# Fitting a nanobody to fluorescence recovery protein, one replacement at a time

The target is fluorescence recovery protein from Pseudomonadota; the chain used here may be a single domain of it. In cyanobacteria, proteins of this family help return the photoprotective orange carotenoid protein to its resting state. The binder is a nanobody, a single antibody domain that reaches its target through three loops, CDR1 to CDR3.

Target sequence: MHDLKWSAAEKKLAHHVFEAALTTELAEIMADFKARAAAITQPQEIWPLQEYLARKQREIDRKYDYRYSQLLFVFGQLIREERVQEAQLAGLSEEKLGYIRRSASL

The site has three parts. One helix offers His15, Phe18, Glu19, Leu22, Thr23 and Leu26, a mostly greasy strip with an acid in it. A second helix brings Gln57, Ile60, Asp61 and Arg62. A loop from Tyr64 to Arg67 follows, running into Tyr68 and Ser69 at the start of another helix. A binder therefore meets greasy patches, an acidic spot at Asp61 and a strong positive charge at Arg67.

Starting nanobody: EVQLVESGGGLVQPGGSLRLSCAASGFTSKYYSMAWFRQAPGKEREGVSGINAAYGSTYYADSVKGRFTISSDNAKNTVYLQMNSLRPEDTAVYYCARGLFSGRYVLDEESYDYWGKGTLVTVSS

Modelled complex:
Amino acid sequence: MHDLKWSAAEKKLAHHVFEAALTTELAEIMADFKARAAAITQPQEIWPLQEYLARKQREIDRKYDYRYSQLLFVFGQLIREERVQEAQLAGLSEEKLGYIRRSASL
Amino acid sequence: EVQLVESGGGLVQPGGSLRLSCAASGFTSKYYSMAWFRQAPGKEREGVSGINAAYGSTYYADSVKGRFTISSDNAKNTVYLQMNSLRPEDTAVYYCARGLFSGRYVLDEESYDYWGKGTLVTVSS
């Protein structure tokens, strides 16, 4: 997989789909953080919220790995999580789509 | 046209300081990582310091922690590397690199699509 060739058109598509998924997930985290912060009434409730944010950051850092050797696994995970649909990746080669489908079934 | 232009390299004595700049142009991505890599004569290129734009998180190779500081000015699309307490082993060509967001792998060369031409830093008496 790390030796697959990526055309300029495929890179552009991958960049777009990856960044769109990341943007949406970060927006969801921000919205949930705002709701949780608004619900706090006692100072000690801050610390669980801090831990929530730290956990989300670790999850994003692990998931969003923009290295071409890893990118097919990243898209497989994003499909499993329903953050990306295979149709959005239709410009990728059938070989790449095959790897992504197998990864998404894990 | 996308470009990365490094500046600020030069000759400095041990213990001295330099500030490298990397000006980026032609990029449209909202989330990205930028990093400094260096290659000393006869050695493999290695990650030095990086930053991701999603959190502003900074990363350092162990060999430069406490001496080097990376920062960014997003309004100018420019990333800086402040290098203090320079040592002869810091002598290298320093490259700026930019790619789409990569959280834990900011210091990995594979994370980067675009590279500057490099700027030479020489630390010598």

Numbering is sequential along each chain, not an antibody scheme. Structures and outcomes alike are computed: each candidate's complex was predicted and then judged at its interface, and nothing was measured.

In the starting model, Tyr31 in CDR1 lay on Leu22, Thr23 and Leu26. Tyr55 in CDR2 reached Gln57 and Asp61. CDR3 did the most, with Leu100 and Phe101 on the greasy surfaces and Asp108 and Glu110 around Arg67.

## Ala53→Ser and Tyr105→His

Ala53, in CDR2, had no steady contact with the target. Tyr105, in CDR3, lay against the target's Asp65 and Arg67. The candidate with both replacements was a better predicted binder than the start, and became the working design. Ser53 still touched nothing steadily, while His105 stayed against Arg67 and hydrogen-bonded to it. A smaller, polar ring probably suits this charged spot, though the pair was never separated.

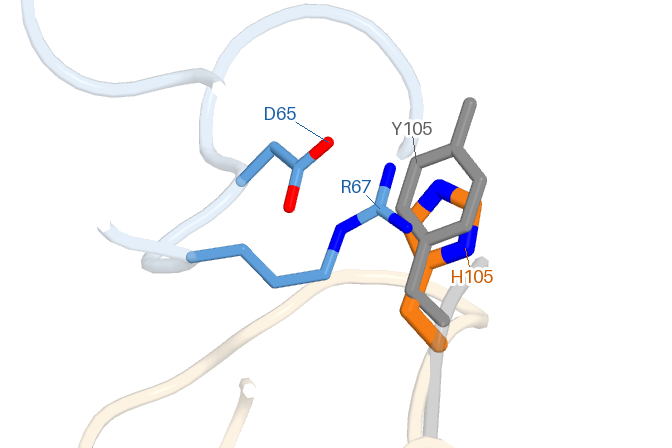
Tyr105→His near the target's Asp65 and Arg67, with the old side chain in gray, the new one in orange and the target residues in blue. In every panel, a dashed line is a polar contact in that particular model; the text goes by what most predictions agree on, which may be fewer bonds.

## Gly103→Lys and His105→Glu

Gly103 sat mid-CDR3, its backbone hydrogen-bonded to the backbone of the target's Tyr64. His105 held Arg67. With both changed, the candidate was a far poorer predicted binder, so the working design stayed. The model gave no dependable placement, so the new contacts can't be read. One possible reason is that a long side chain had no room where glycine had been.

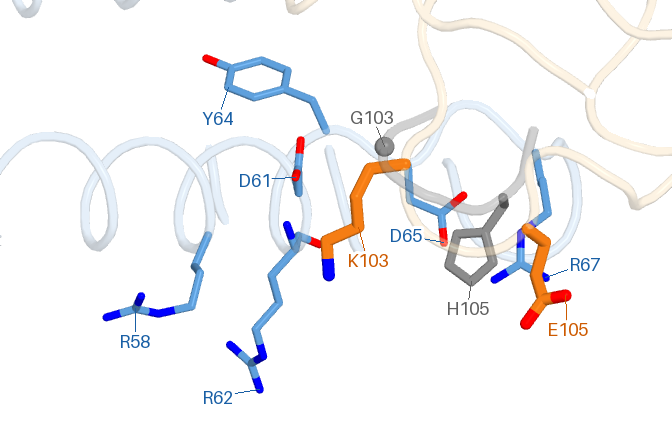
Gly103→Lys and His105→Glu, drawn with the target's Arg58, Asp61, Arg62, Tyr64, Asp65 and Arg67.

## Lys30→Glu and His105→Tyr

Lys30, in CDR1, used its backbone to hydrogen-bond to the target's Glu19. The second replacement put tyrosine back at 105 in place of the histidine on Arg67. This candidate was a poorer predicted binder and was set aside. Glu30 kept the backbone bond, but its acidic side chain was now near an acidic target residue, which may have counted against it. Tyr105 returned to Asp65 and Arg67 without the hydrogen bond. Either change could be responsible.

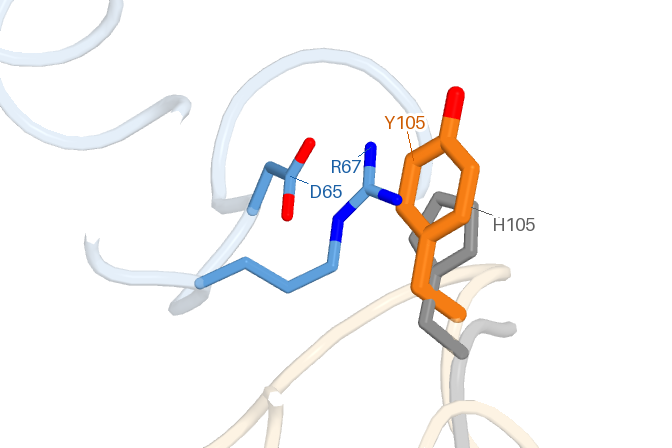
His105→Tyr beside the target's Asp65 and Arg67.

## Leu100→His and Gly103→Trp

Leu100, early in CDR3, lay on the target's His15 and Tyr66, and Gly103 still had its backbone bond to Tyr64. Replacing both made a far poorer predicted binder, and the working design was kept. No reliable pose came back. Histidine is more polar than leucine and tryptophan far bulkier than glycine, so either could plausibly have disturbed the loop.

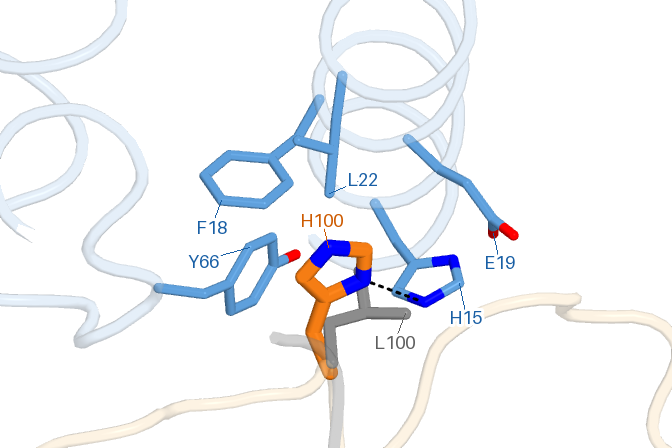
Leu100→His, drawn with the target's His15, Phe18, Glu19, Leu22 and Tyr66.

## Phe101→Arg and Glu110→Val

Phe101 filled a greasy spot between the target's Leu22, Ile60 and Tyr64, and its backbone bonded to that of Tyr66. Glu110, late in CDR3, lay against Arg67 and Ser69 and hydrogen-bonded to Ser69 and to the backbone of Tyr68. The double replacement was a much poorer predicted binder and went no further. Its placement was uncertain. The likely trouble is that a charge went into a greasy spot while an acid was lost beside Arg67.

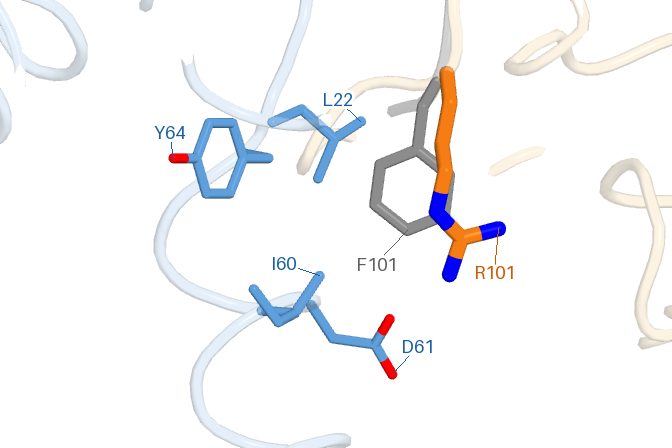
Phe101→Arg, laid onto the earlier design's pose, with the target's Leu22, Ile60, Asp61 and Tyr64.

## Tyr31→Asn and Asp113→Leu

Tyr31 covered the target's Leu22, Thr23 and Leu26, with a backbone bond to Glu19. Asp113, near the end of CDR3, hydrogen-bonded to His15 and Tyr68. Changing both gave a far poorer predicted binder, and the working design held. Again the model settled on no trustworthy pose. Asparagine offers much less surface to a greasy strip than tyrosine, and leucine can't replace aspartate's hydrogen bonds; the two effects can't be told apart here.

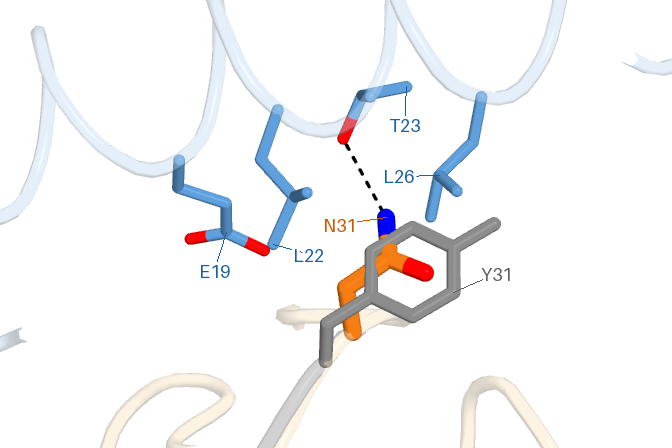
Tyr31→Asn at the target's Glu19, Leu22, Thr23 and Leu26.

## His105→Glu and Asp113→Tyr

His105 was bonded to the target's Arg67, and Asp113 to His15 and Tyr68. Together these replacements made a poorer predicted binder, which was not carried forward. This time the pose was readable. Glu105 still lay against Arg67, and Tyr113 against Tyr68, but the hydrogen bonds from both positions were gone. That loss is a reasonable explanation, even though a few contacts appeared elsewhere, including one from Ser102 to the backbone of Tyr66.

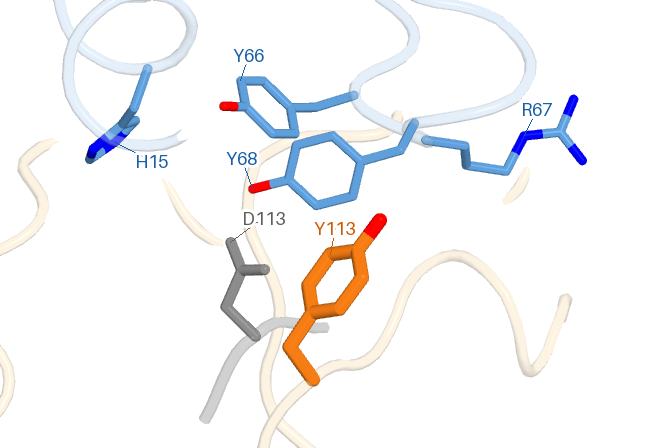
Asp113→Tyr, with the target's His15, Tyr66, Arg67 and Tyr68.

## His105→Lys and Asp113→Leu

The same two positions changed again, starting from the same contacts with Arg67, His15 and Tyr68. This version was a far poorer predicted binder, leaving the working design in place. There was no dependable pose to inspect. Lysine would bring a positive charge towards the positive Arg67, which is a likely handicap, but Asp113→Leu may have done as much harm.

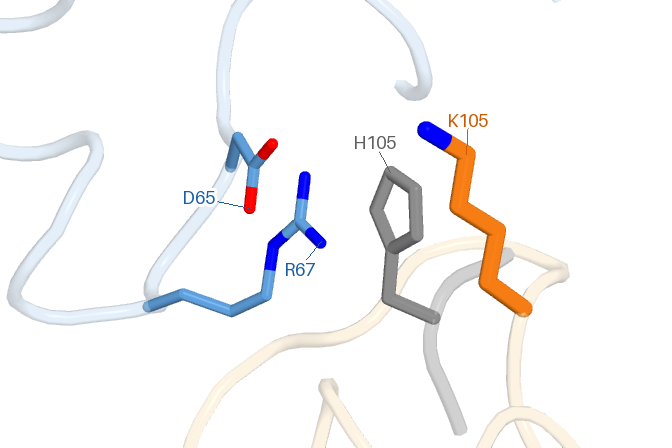
His105→Lys near the target's Asp65 and Arg67.

## Ser102→Arg, Arg104→Lys and Glu110→Tyr

All three positions are in CDR3. Ser102 came only loosely near the target's Tyr64, Asp65 and Tyr66, and Arg104 just reached Asp61. Glu110 was well engaged with Arg67, Tyr68 and Ser69. The triple replacement was a better predicted binder, and all three changes entered the working design. Arg102 now lay along Arg67, Lys104 stayed at the edge of Asp61, and Tyr110 kept only a slight contact with Arg67. Nearby, Ser111 gained a hydrogen bond to the backbone of Tyr68, and Leu100 reached Phe18. Those gains may have outweighed what Glu110 gave up, but the contacts don't show which replacement mattered.

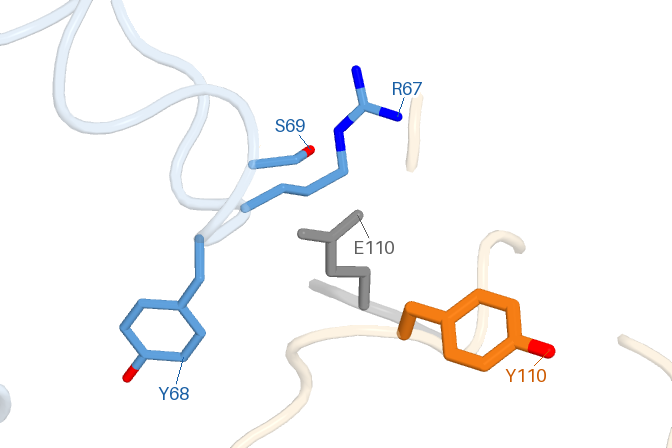
Glu110→Tyr at the target's Arg67, Tyr68 and Ser69.

## Gly103→Arg and Asp113→Leu

Gly103 now lay loosely near the target's Asp61 and Tyr64, while Asp113 kept its hydrogen bonds to His15 and Tyr68. With both replaced, the candidate was a much poorer predicted binder and was dropped. The pose was not reliable. Bulk at 103 and the loss of a polar, charged group at 113 are both plausible causes.

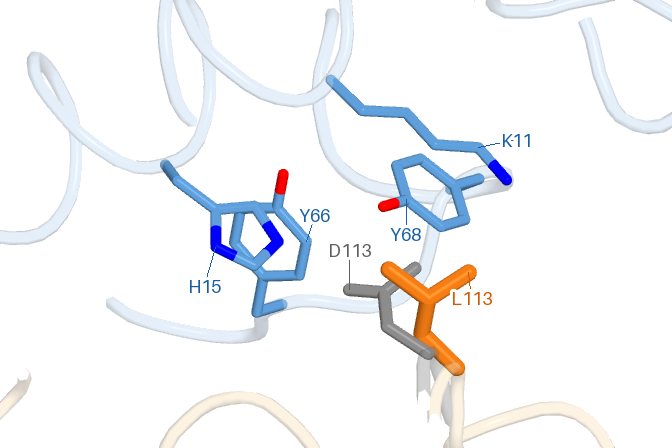
Asp113→Leu, laid onto the earlier design's pose, with the target's Lys11, His15, Tyr66 and Tyr68.

## Phe101→Leu and His105→Tyr

Phe101 was on Leu22, Ile60 and Tyr64 of the target, and His105 on Arg67. Swapping both produced a far poorer predicted binder; the working design did not change. The whole pose shifted. Leu101 kept the backbone bond to Tyr66 but touched Phe18 in place of its three former neighbors, and Tyr105 lost the hydrogen bond to Arg67. Leucine is greasy too, but smaller and not aromatic, so it probably filled the spot less well.

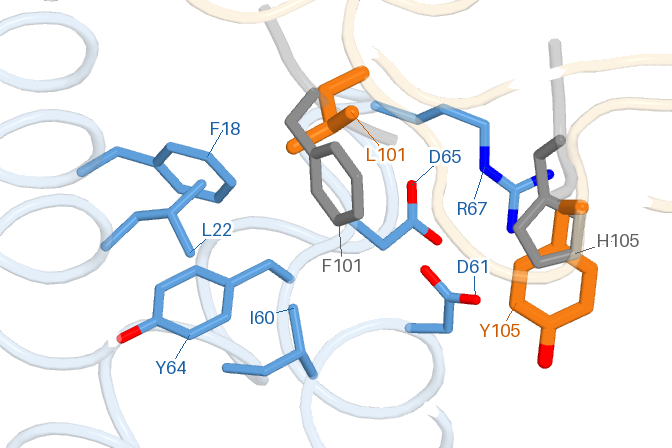
Phe101→Leu and His105→Tyr, with the target's Phe18, Leu22, Ile60, Asp61, Tyr64, Asp65 and Arg67.

## Lys30→Ser and Asp108→Gly

Lys30 still met the target's Glu19 through its backbone, and Asp108, in CDR3, formed a salt bridge with Arg67. The candidate carrying both replacements was a poorer predicted binder, and was not adopted. Ser30 kept the backbone bond, whereas Gly108 had no steady contact. Removing a negative charge opposite Arg67 is the likelier cause, since the listed contact at 30 survived.

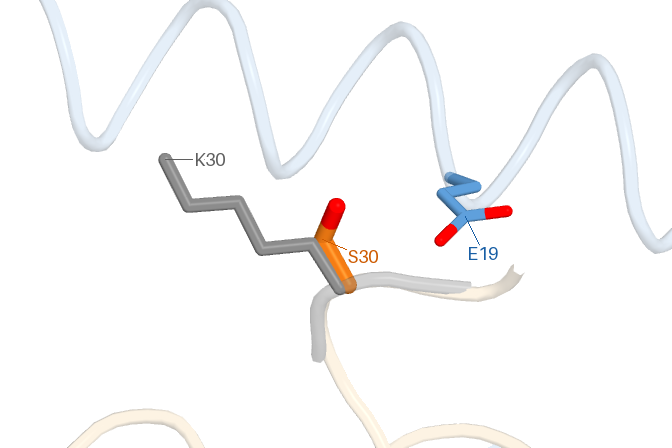
Lys30→Ser beside the target's Glu19.

## Tyr55→Gly and Tyr110→Glu

Tyr55, in CDR2, lay on the target's Gln57 and Asp61 and hydrogen-bonded to both, reaching the backbone of Gln57. Tyr110 only grazed Arg67. This pair of replacements was a better predicted binder and became the new working design. Gly55 had just a backbone bond to Gln57. Glu110 again lay against Arg67 and hydrogen-bonded to Ser69, side chain and backbone. An acid beside Arg67 is an easy gain to understand. Less obvious is why losing Tyr55's contacts was tolerated, though Lys30 and Tyr31 both moved against Glu19.

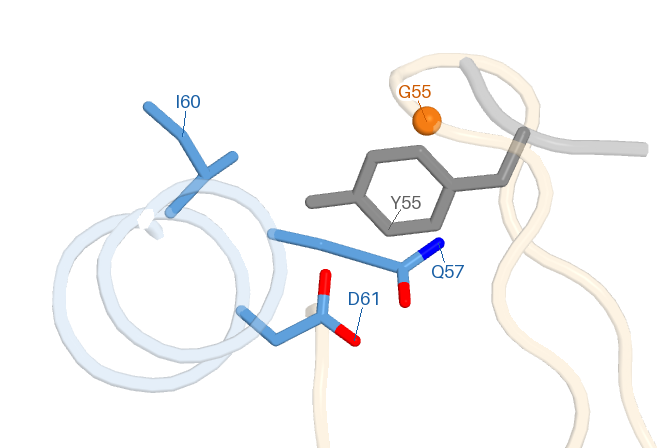
Tyr55→Gly at the target's Gln57, Ile60 and Asp61.

## Gly56→Lys, Leu100→Val and Arg102→Phe

Gly56, in CDR2, was just within reach of the target's Gln57. Leu100 covered His15 and Tyr66, and Arg102 lay along Arg67. The three changes together made a far poorer predicted binder, so the working design remained. Lys56 had no steady contact, Val100 kept both of leucine's, and Phe102 left Arg67 for a light touch on Asp61 and Tyr64. Lys30 and Phe101 also lost contacts nearby. These changes don't fully explain so large a drop, or say which replacement caused it.

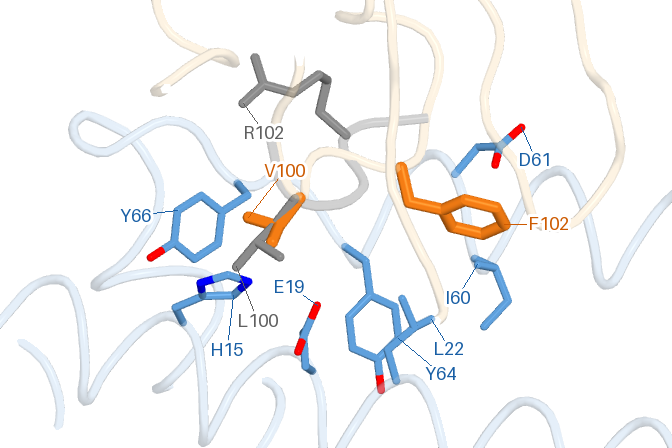
Arg102→Phe and Leu100→Val, with the old binder laid onto the new pose, near the target's His15, Glu19, Leu22, Ile60, Asp61, Tyr64 and Tyr66.

## Gly55→Arg and Gly56→Ala

Gly55 made its backbone bond to the target's Gln57, and Gly56 sat loosely beside the same residue. Replacing both glycines gave a poorer predicted binder, and they stayed in the working design. Arg55 did form a salt bridge with Asp61, a sensible pairing of charges, yet the backbone bond disappeared and Lys30 and Tyr31 came away from Glu19. The new salt bridge apparently didn't make up for those losses.

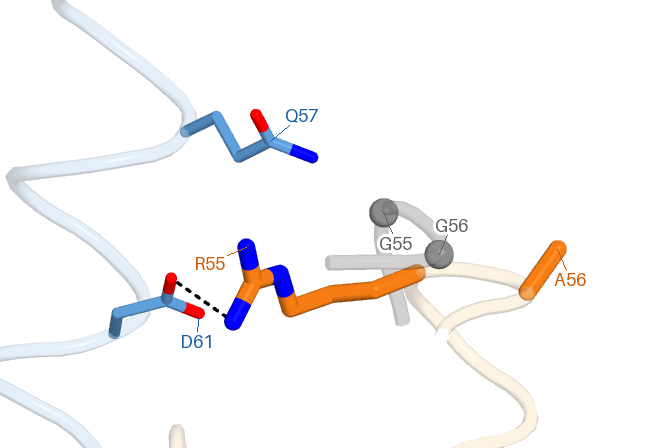
Gly55→Arg and Gly56→Ala, with the target's Gln57 and Asp61.

## Tyr31→Trp and Asp108→Glu

Tyr31 was against the target's Glu19, Leu22, Thr23 and Leu26, with a hydrogen bond to Thr23, and Asp108 had its salt bridge to Arg67. This candidate was about as good a predicted binder as the working design, which was therefore left alone. Trp31 kept most of the same surface and the bond to Thr23. Glu108 stayed against Arg67, though without a clear salt bridge. Both replacements preserve the general chemistry, one aromatic and one acidic, which fits the even result.

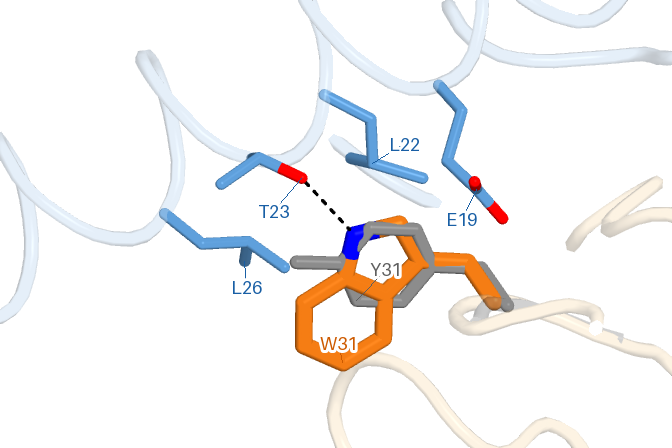
Tyr31→Trp at the target's Glu19, Leu22, Thr23 and Leu26.

## Tyr31→Gly, Gly103→Asp and Asp108→Ser

Tyr31 and Asp108 had the contacts just described, and Gly103 lay lightly near the target's Asp61 and Tyr64. With all three replaced, the candidate was a far poorer predicted binder and was rejected. No firm pose emerged. The set removed an aromatic ring from the greasy strip and a negative charge from beside Arg67, and brought a new acid close to Asp61; any of these could have hurt.

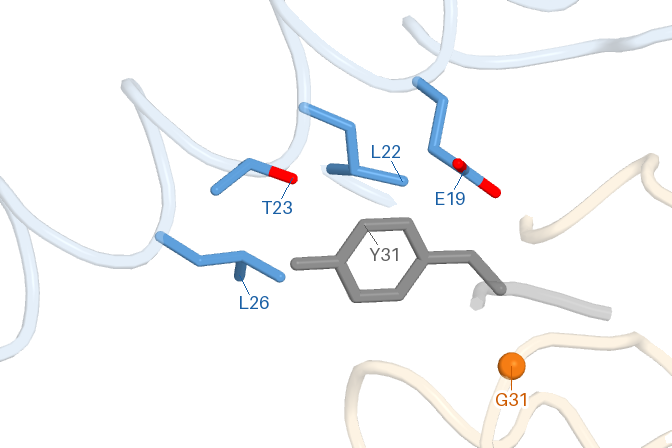
Tyr31→Gly, laid onto the earlier design's pose, with the target's Glu19, Leu22, Thr23 and Leu26.

## Lys30→Ser and Phe101→Leu

Lys30 lay against the target's Glu19 and bonded to it through its backbone. Phe101 touched Leu22, Ile60, Asp61 and Tyr64. The double replacement was a much poorer predicted binder, and the working design stood. Ser30 only grazed Glu19. Leu101 kept Leu22 and the backbone bond to Tyr66 but lost the other three neighbors, most likely because it is smaller than phenylalanine.

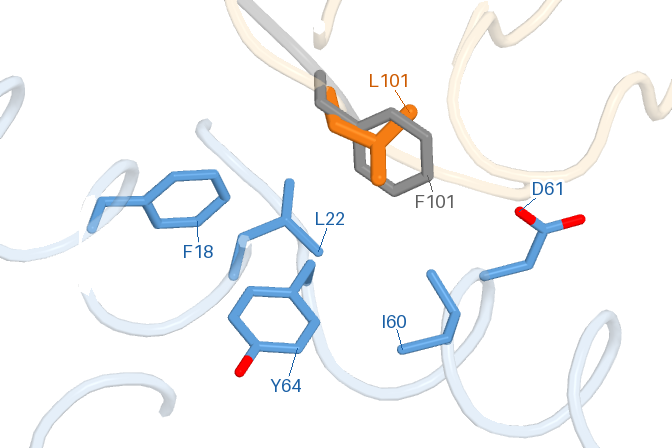
Phe101→Leu, with the target's Phe18, Leu22, Ile60, Asp61 and Tyr64.

## Tyr31→Asn, Arg102→Tyr and Ser111→Gly

Tyr31 was spread over the target's first helix, Arg102 lay along Arg67, and Ser111 touched Arg67 and hydrogen-bonded to the backbone of Tyr68. Changing all three gave a poorer predicted binder, and the working design was kept. Asn31 held only Leu22 and Thr23, Tyr102 touched Tyr66 as well as Arg67, and Gly111 had no steady contact. The smaller side chains at 31 and 111 probably cost more than Tyr102 added.

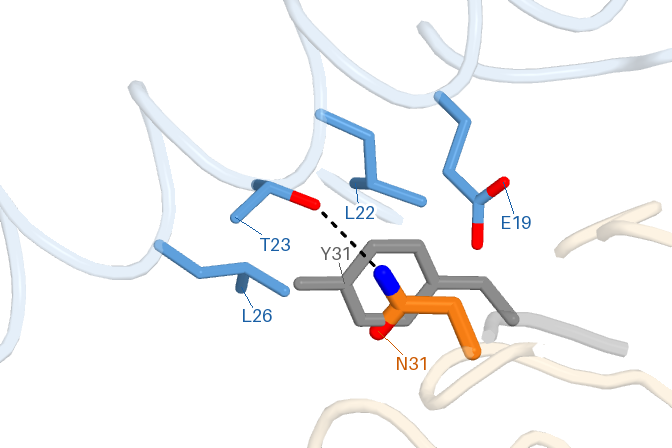
Tyr31→Asn at the target's Glu19, Leu22, Thr23 and Leu26.

## Where the design ended up

The overall best was the candidate with Tyr55→Gly and Tyr110→Glu. Compared with the start, it carries Ser53, Gly55, Arg102, Lys104 and His105, with Glu110 back to its original identity. It was a far better predicted binder than the starting nanobody, though whether it binds in reality is unknown.

Final nanobody: EVQLVESGGGLVQPGGSLRLSCAASGFTSKYYSMAWFRQAPGKEREGVSGINSAGGSTYYADSVKGRFTISSDNAKNTVYLQMNSLRPEDTAVYYCARGLFRGKHVLDEESYDYWGKGTLVTVSS

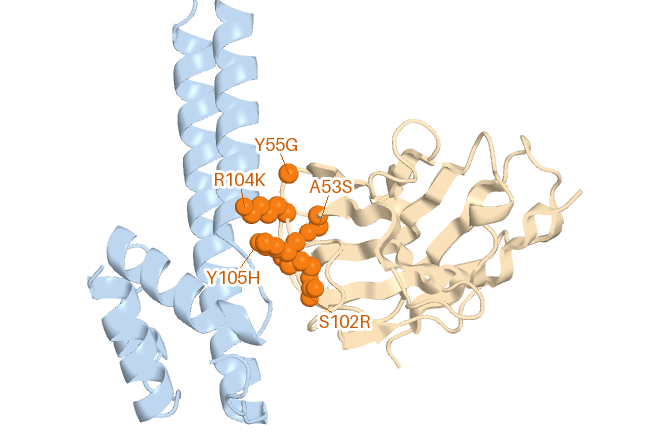
The whole final complex, with the target in pale blue, the binder in pale orange and the side chains that differ from the start as orange spheres.

## What this target wants from a binder

The predictions favor a large aromatic at 31, over the target's Leu22 and Leu26: tryptophan held level, while asparagine and glycine came with losses. They favor phenylalanine at 101, where arginine and leucine both went with large drops. Around Arg67 they favor acids at 108 and 110, with histidine at 105 ahead of the tyrosine, glutamate and lysine tried there. Glu110 has one caveat, because a tyrosine there was once part of an improvement.

Gly103 is best left alone, since every larger residue tried there came with a large drop. Gly55 and Gly56 also look worth keeping, even against a new salt bridge to Asp61. Leucine at 113 always accompanied a severe loss, but Asp113's own hydrogen bonds vanished in the best design, so its role is unclear. Arg102 and Ser111 seem useful, on thinner evidence.

Nearly all of this comes from combined replacements, so these are leanings rather than proofs. The things to avoid are charge in the greasy spot under Phe101, bulk at 103, and the loss of negative charge facing Arg67.